# Shaping a minibinder against chorismate pyruvate-lyase

The target is a probable chorismate pyruvate-lyase from Microbulbifer.

Target sequence: MHQSPFVPAGDWQGRPFEPAQSQPPENLMPWLAYTGSLTAALKQLSGGDFSVRVLGQSWQLPRAEECRALNLNRRSRALVREVLLLGCGQPWVYARSVLPLRSLQGKSRNLRSLDSRPLGELLFSEPGIRRGEIEFNQLRRNPDLQAQGLCNEGDNVWGRRSIFWLRGKPLLVAEAFLTHFRPDGPPIAPTNQ

Starting binder: NDFDINDFFRVVDRLASDPGMTIAEFARKVREYLKEFFPDPEEEELVKFLVQVALVVAYPSPQ

The predicted pose of the binder on its target:
């Protein structure tokens, strides 16, 4: 049985939190809204002490809200991948990706005119990755996973979610900033990126 | 062929954890790995898709 460490506490919302709602810490909002490379910013913040720990990866039925966001029926299978992004040896970010099986089943034959083109040209001349609007939420810890030490008991965490369209096929990515992640400034893009 | 999606993500995670890795070099290395399993021109769409999956998972939001 596979259970996610974190689940949405409410509905995903496309606007920043309203004044009447609970607010994320002031120093976290720039990270929640950051549209650059989160991994690169985390590597920068950690001074290069960055790693990935896989919590689980398996074919599952996505959650109902994920099916709606991905425009899938409730019986669609997806590869669900959950990881921790570790900075300075601490769990900073929980990340969940949902890759529909249907996304692996492409219509490559619709690109017959590309068979003689240089491969590099095809890769970089095609439409890029398209990101939908970032959506925000709080996530609550799954009580069955308290022993894994991913956050303090009772803490909700702040999260974001986006749908990415990759060659017209959707991929869902959600991230949650964990209790040990306490940045003192906004994300900074690496200078050599 | 012997392609395994779990092995693919292990490669992605290892490359993403490399402190000297640039996004461009990451994409090139991921593509090299995938071409070992999907060398045929008819498989190019799958290769491009999987490179983009790796980019999103490891370096979300180049936009």
């Amino acid at each position: 049985m596979h259970q996610s460490p974190f689940v949405p506490a409410g509905d995903w919302q496309g606007r920043p939190f309203e004044p009447a709602q609970s607010q994320p810490p002031e120093n976290l909002m720039p990270w929640l809204a950051y549209t650059g490379s989160l991994t690169a910013a985390l590597k920068q913040l950690s001074g290069g002490d960055f790693s990935v720990r896989v919590l689980g990866q398996s074919w599952q039925l996505p959650r109902a809200e994920e099916c709606r966001a991905l425009n899938l029926n409730r019986r669609s299978r997806a590869l669900v991948r959950e990881v921790l992004l570790l900075g300075c040896g601490q769990p900073w970010v929980y990340a969940r990706s949902v890759l529909p099986l249907r996304s692996l089943q492409g219509k490559s034959r619709n690109l017959r005119s590309l068979d003689s083109r240089p491969l590099g040209e095809l890769l970089f001349s095609e439409p890029g990755i398209r990101r939908g609007e970032i959506e925000f939420n709080q996530l609550r810890r799954n009580p069955d996973l308290q022993a894994q030490g991913l956050c303090n008991e009772g803490d909700n965490v702040w999260g974001r979610r986006s749908i990415f369209w990759l060659r017209g096929k959707p991929l869902l990515v959600a991230e949650a900033f964990l209790t040990h992640f306490r940045p003192d400034g906004p994300p900074i893009a690496p200078t050599n990126q | 062929n012997d392609f395994d999606i779990n092995d693919f993500f292990r490669v992605v995670d290892r490359l993403a954890s490399d402190p000297g890795m640039t996004i461009a070099e990451f994409a090139r290395k991921v593509r090299e790995y995938l071409k070992e399993f999907f060398p045929d021109p008819e498989e190019e769409e799958l290769v491009k898709f999987l490179v983009q999956v790796a980019l999103v998972v490891a370096y979300p939001s180049p936009q």

All structures and binding effects here are computed estimates, with no experiment to confirm them.

## Helix 3 and its partners

The variant E45D+L46D is predicted to bind far worse than the starting design, our initial reference. In binder helix 3, E45 forms a salt bridge with target R167, while L46 grazes target L104. The variant cannot be placed reliably on the target. Aspartate may be too short for the bridge, or unwelcome beside a nonpolar leucine.

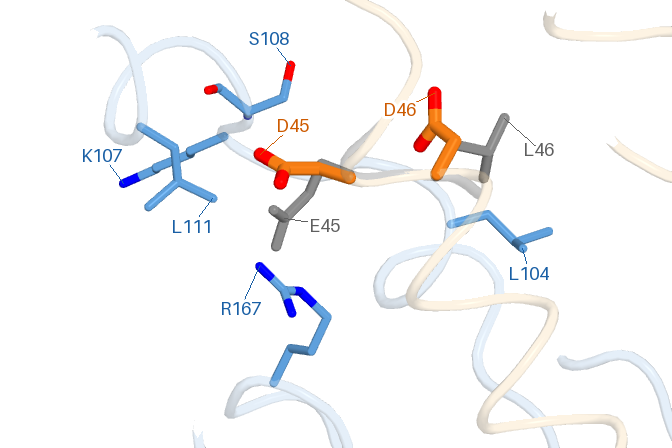
E45D+L46D overlaid on the reference pose near target L104 and R167, with old side chains gray, new ones orange and target residues blue. Only one of the repeated predictions is pictured each time, with dashes for its possible hydrogen bonds; the text counts only contacts that most of the models share.

E42D+V56G is also predicted to bind far worse. Binder E42 has no lasting contact, but V56, further along helix 3, nestles against target I129, F164, L166 and L171. No dependable complex emerges. Glycine is the likelier cause, since it leaves this hydrophobic patch uncovered and tends to destabilize helices.

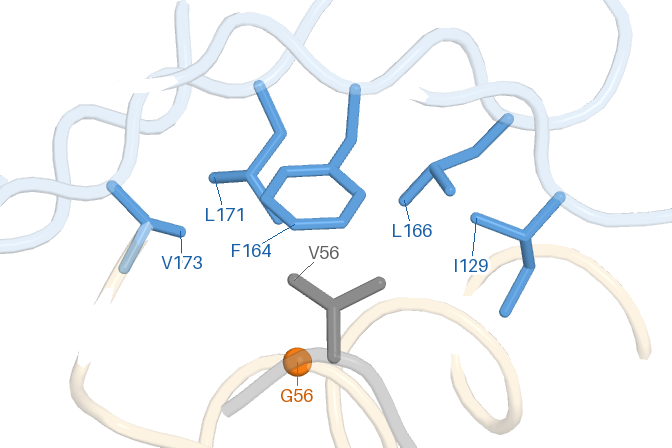
V56G overlaid on the reference pose among target I129, F164, L166 and L171.

With A16S+V56R, predicted binding is again much worse. The backbone of A16, in binder helix 1, hydrogen-bonds to target K43, as serine's could too. Arginine at 56, however, brings bulk and charge to the hydrophobic patch, which may explain why the binder's position becomes uncertain.

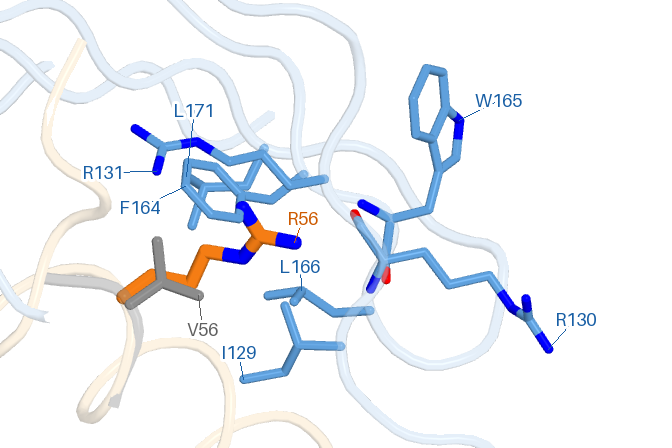
V56R overlaid on the reference pose near target I129, F164 and L166.

F9E+S17M+E44I+V56E is predicted to bind far worse. In the reference, binder F9 rests on target Q57, L79 and R81, binder S17 meets target S51 and the V52 backbone, and binder E44 brushes target L119. The variant has no reliable placement. Charging two nonpolar contact residues is plausibly costly, though no change is isolated.

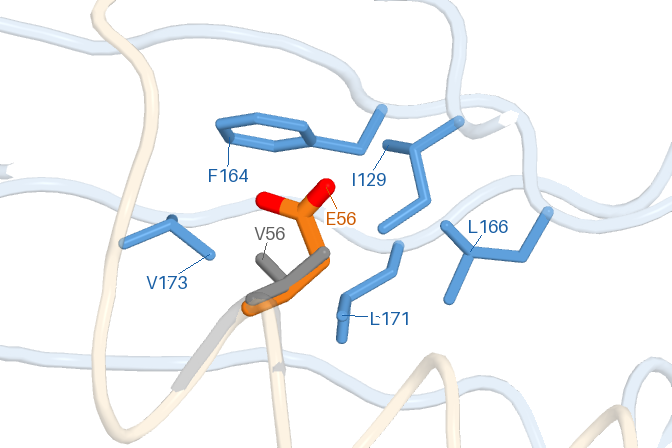
V56E overlaid on the reference pose among target I129, F164, L166 and L171.

## Helix 1 and the end of helix 3

A16L+S17Q+E42D+Q63P is predicted to bind better and becomes the reference. Binder L16 keeps the backbone hydrogen bond to target K43 and adds packing against target T39 and V52. Binder Q17 preserves serine's contact with target S51 and its hydrogen bond to the V52 backbone. Binder D42 still lacks a steady partner, and position 63 still only skims target I129.

Elsewhere, binder F9 and V57 gain contact with target L99, and binder P19 with target G48. Leucine filling space that alanine cannot reach is an attractive explanation, but the improvement belongs to the whole set.

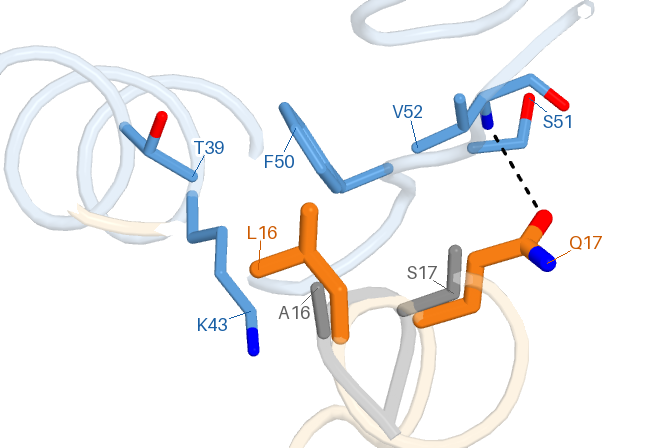
A16L+S17Q beside target T39, K43, S51 and V52.

For D13Y+V56Q, the prediction is far worse binding. Binder D13, in helix 1, forms a salt bridge with target R81 that tyrosine cannot replace, and glutamine puts a polar amide where V56 meets the hydrophobic patch. No trustworthy complex results, and either change could be responsible.

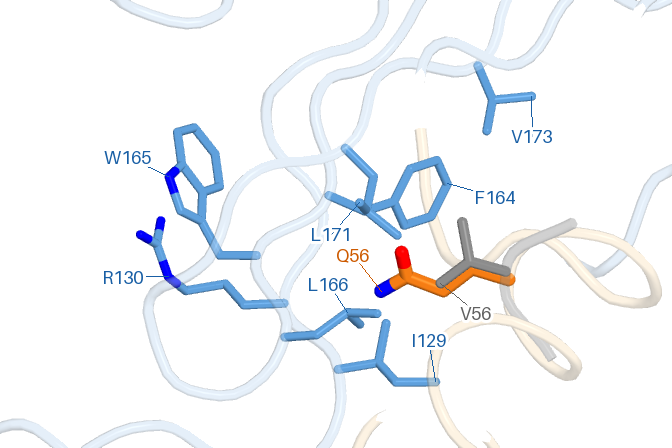
V56Q overlaid on the reference pose near target I129, F164 and L166.

A58V alone is predicted to bind worse. At this site late in helix 3, both residues hydrogen-bond through the backbone to target T39. However, binder P19 loses target G48, and binder V57 loses target L99. Valine, branched and less suited to a helix, may shift the binder without offering new contacts.

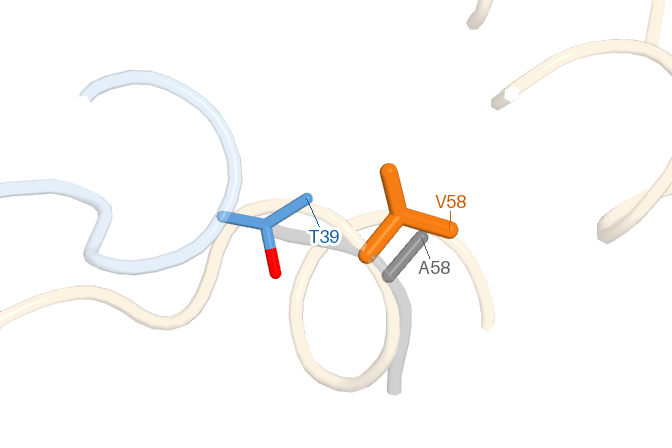
A58V beside target T39.

Next door, V57A makes predicted binding far worse. Binder V57 lies against target R81 and L99, and with alanine the complex can no longer be modeled with confidence. This isolated change suggests that valine's nonpolar bulk matters, either at the interface or in supporting the binder's fold.

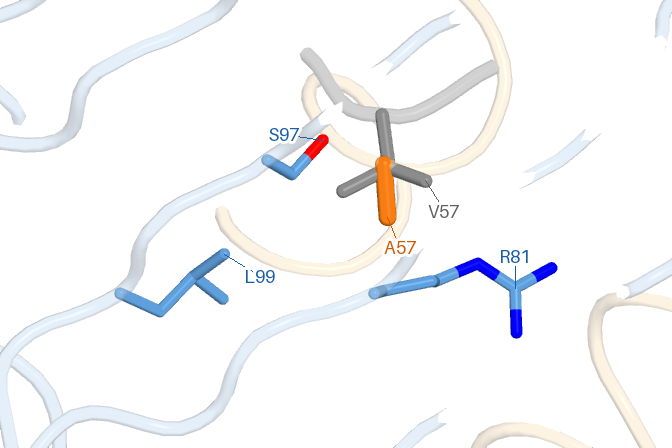
V57A near target R81, S97 and L99.

F9W+P19N+Q52W+L55M is expected to bind much worse. Binder F9 contacts target Q57, L79, R81 and L99, binder P19 touches target G48 from a loop, and binder Q52 lies on target I129 and L166. Binder L55 has no steady partner. The variant's placement is unresolved; the large tryptophans might overcrowd surfaces that are already filled.

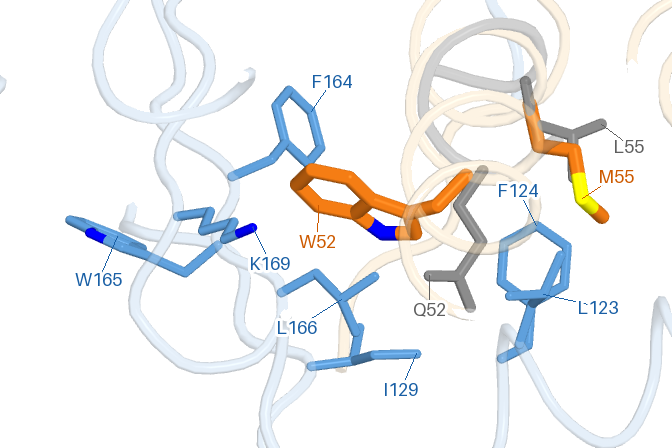
Q52W+L55M near target F124, I129, F164 and L166.

## Around target R167 and the binder's tail

K48E is predicted to bind better and is carried forward in the new reference. Binder K48, in helix 3, presses against target R167, bringing like charges together. Glutamate only grazes that arginine, and binder P19 loses its contact with target G48. With no new salt bridge, the gain probably comes from replacing repulsion with longer-range attraction.

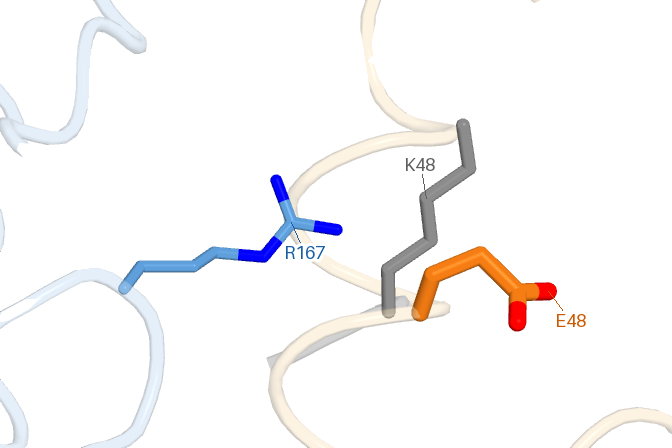
K48E beside target R167.

N1Q+I23P+A24E+P62G gives far worse predicted binding. Binder position 1 stays out of contact. In helix 2, proline loses the packing of I23 on target Q193, while E24 now brushes target N192. In the tail, G62 turns light contacts with target T35 and R131 into hydrogen bonds made by its backbone.

Binder P19 and Y59 also gain packing on target G48 and S37, respectively, while binder L16 leaves target T39. Proline may disturb helix 2, but the contacts alone do not explain so large a decline. Added hydrogen bonds do not guarantee improvement.

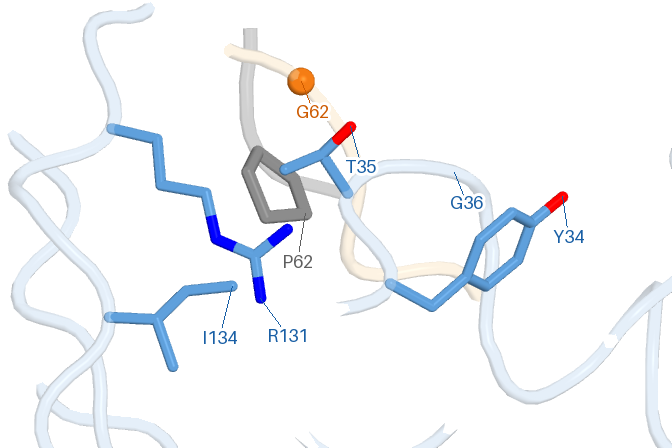
P62G near target T35, G36 and R131.

E48A is predicted to bind worse. The light touch on target R167 disappears, although binder E45 gains contact with target S108. Alanine also avoids lysine's repulsion, so the comparison suggests that glutamate's negative charge is useful in itself.

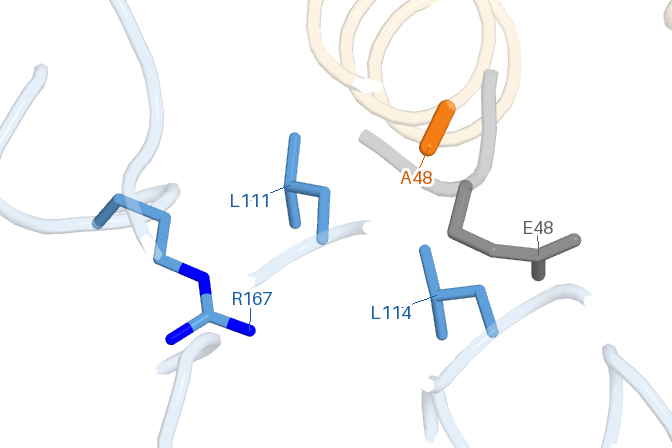
E48A near target L111, L114 and R167.

Q52D leaves predicted binding about the same, and the reference keeps glutamine. Aspartate retains the packing on target I129 and L166 and adds a salt bridge to target R167. Binder F3, M21 and E45 gain contacts with target L119, K43 and F124, respectively. Meanwhile, binder L16 loses target T39 and K43, and binder Q17 loses target S51. The gains seem to be paid for along helix 1.

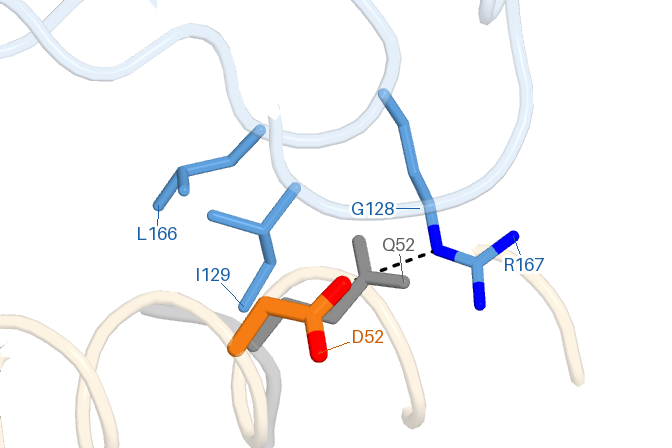
Q52D beside target I129, L166 and R167.

F49Y+P60G is predicted to bind better, and both changes enter the reference. Binder F49, in helix 3, contacts target L104, L166 and R167. Tyrosine instead lies against target F124, L166 and K169 and hydrogen-bonds to the backbone of target S103. In the tail, glycine trades proline's packing on target F164 and V173 for glancing contacts with G36, R131 and F164.

Binder E45 gains target F124 and binder L46 gains target L119 and L122, while binder F9 and V57 lose target L99. Tyrosine's hydroxyl may anchor the ring while glycine lets the tail relax, but their contributions cannot be separated.

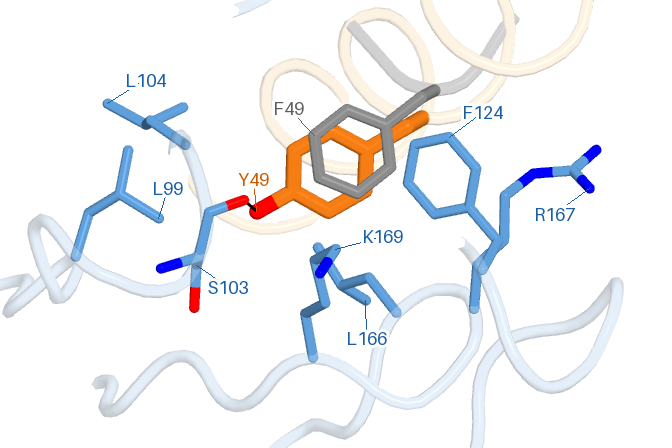
F49Y among target S103, F124, L166 and K169.

## Across the helical bundle

I5L+F9L+E48F+A58E is predicted to bind far worse. In the reference, binder I5 and F9 share target L79, with F9 also reaching target Q57 and R81. Binder E48 lies near target R167, and the backbone of binder A58 bonds to target T39. The variant finds no convincing placement. Losing the ring at 9, removing the charge at 48 and enlarging 58 could all contribute.

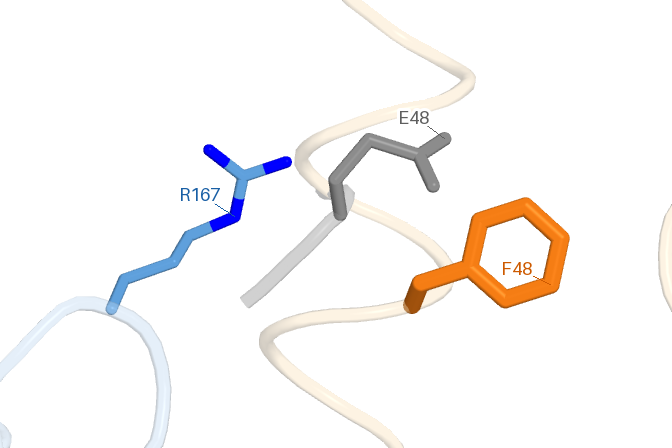
E48F overlaid on the reference pose beside target R167.

With I23L, predicted binding is essentially unchanged, so isoleucine stays. Both side chains reach from helix 2 to target Q193, although binder L46 loses target L122. The site appears to tolerate a similar hydrophobic shape.

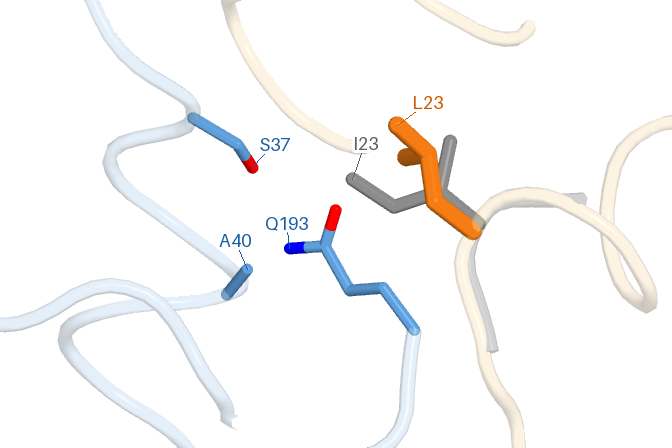
I23L near target S37, A40 and Q193.

## The whole interface

The best design carries A16L+S17Q+E42D+K48E+F49Y+P60G+Q63P. It is predicted to bind far better than the start, with a confidently modeled interface.

Final binder: NDFDINDFFRVVDRLLQDPGMTIAEFARKVREYLKEFFPDPDEEELVEYLVQVALVVAYGSPP

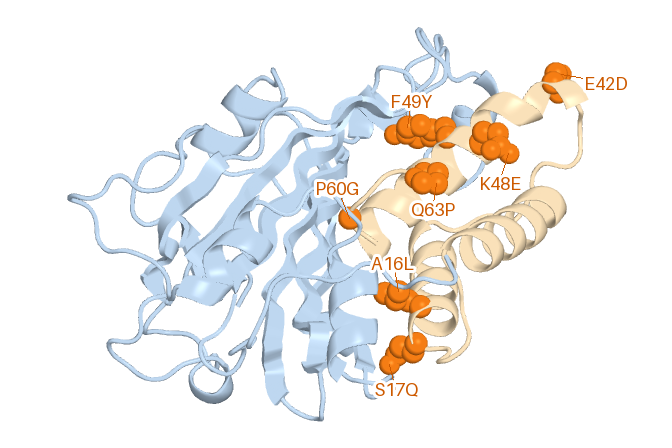
The final complex, with the target pale blue, the binder pale orange and side chains that differ from the start as orange spheres.

The predictions favor a helix 3 that covers the target's hydrophobic patch around I129, F164, L166 and L171, using compact nonpolar residues at binder positions 53 and 56. Every replacement of V56 fares badly, though always alongside other changes. Single changes favor valine over alanine at 57 and alanine over valine at 58. Tyrosine at 49, paired with glycine at 60, offers both packing and a hydrogen bond. Near target R167, acidic residues suit binder positions 45 and 48, while another at 52 brings no net gain.

On helix 1, the favored design has phenylalanine at 9, aspartate at 13 to pair with target R81, leucine at 16 against target T39, F50 and V52, and a hydrogen-bonding side chain at 17. The backbone of binder A58 and Y59 bonds to target S37 through T39. The predictions discourage positive charge beside target R167 and, less directly, charged, polar or missing side chains in the hydrophobic patch, oversized residues on occupied surfaces, and proline in helix 2.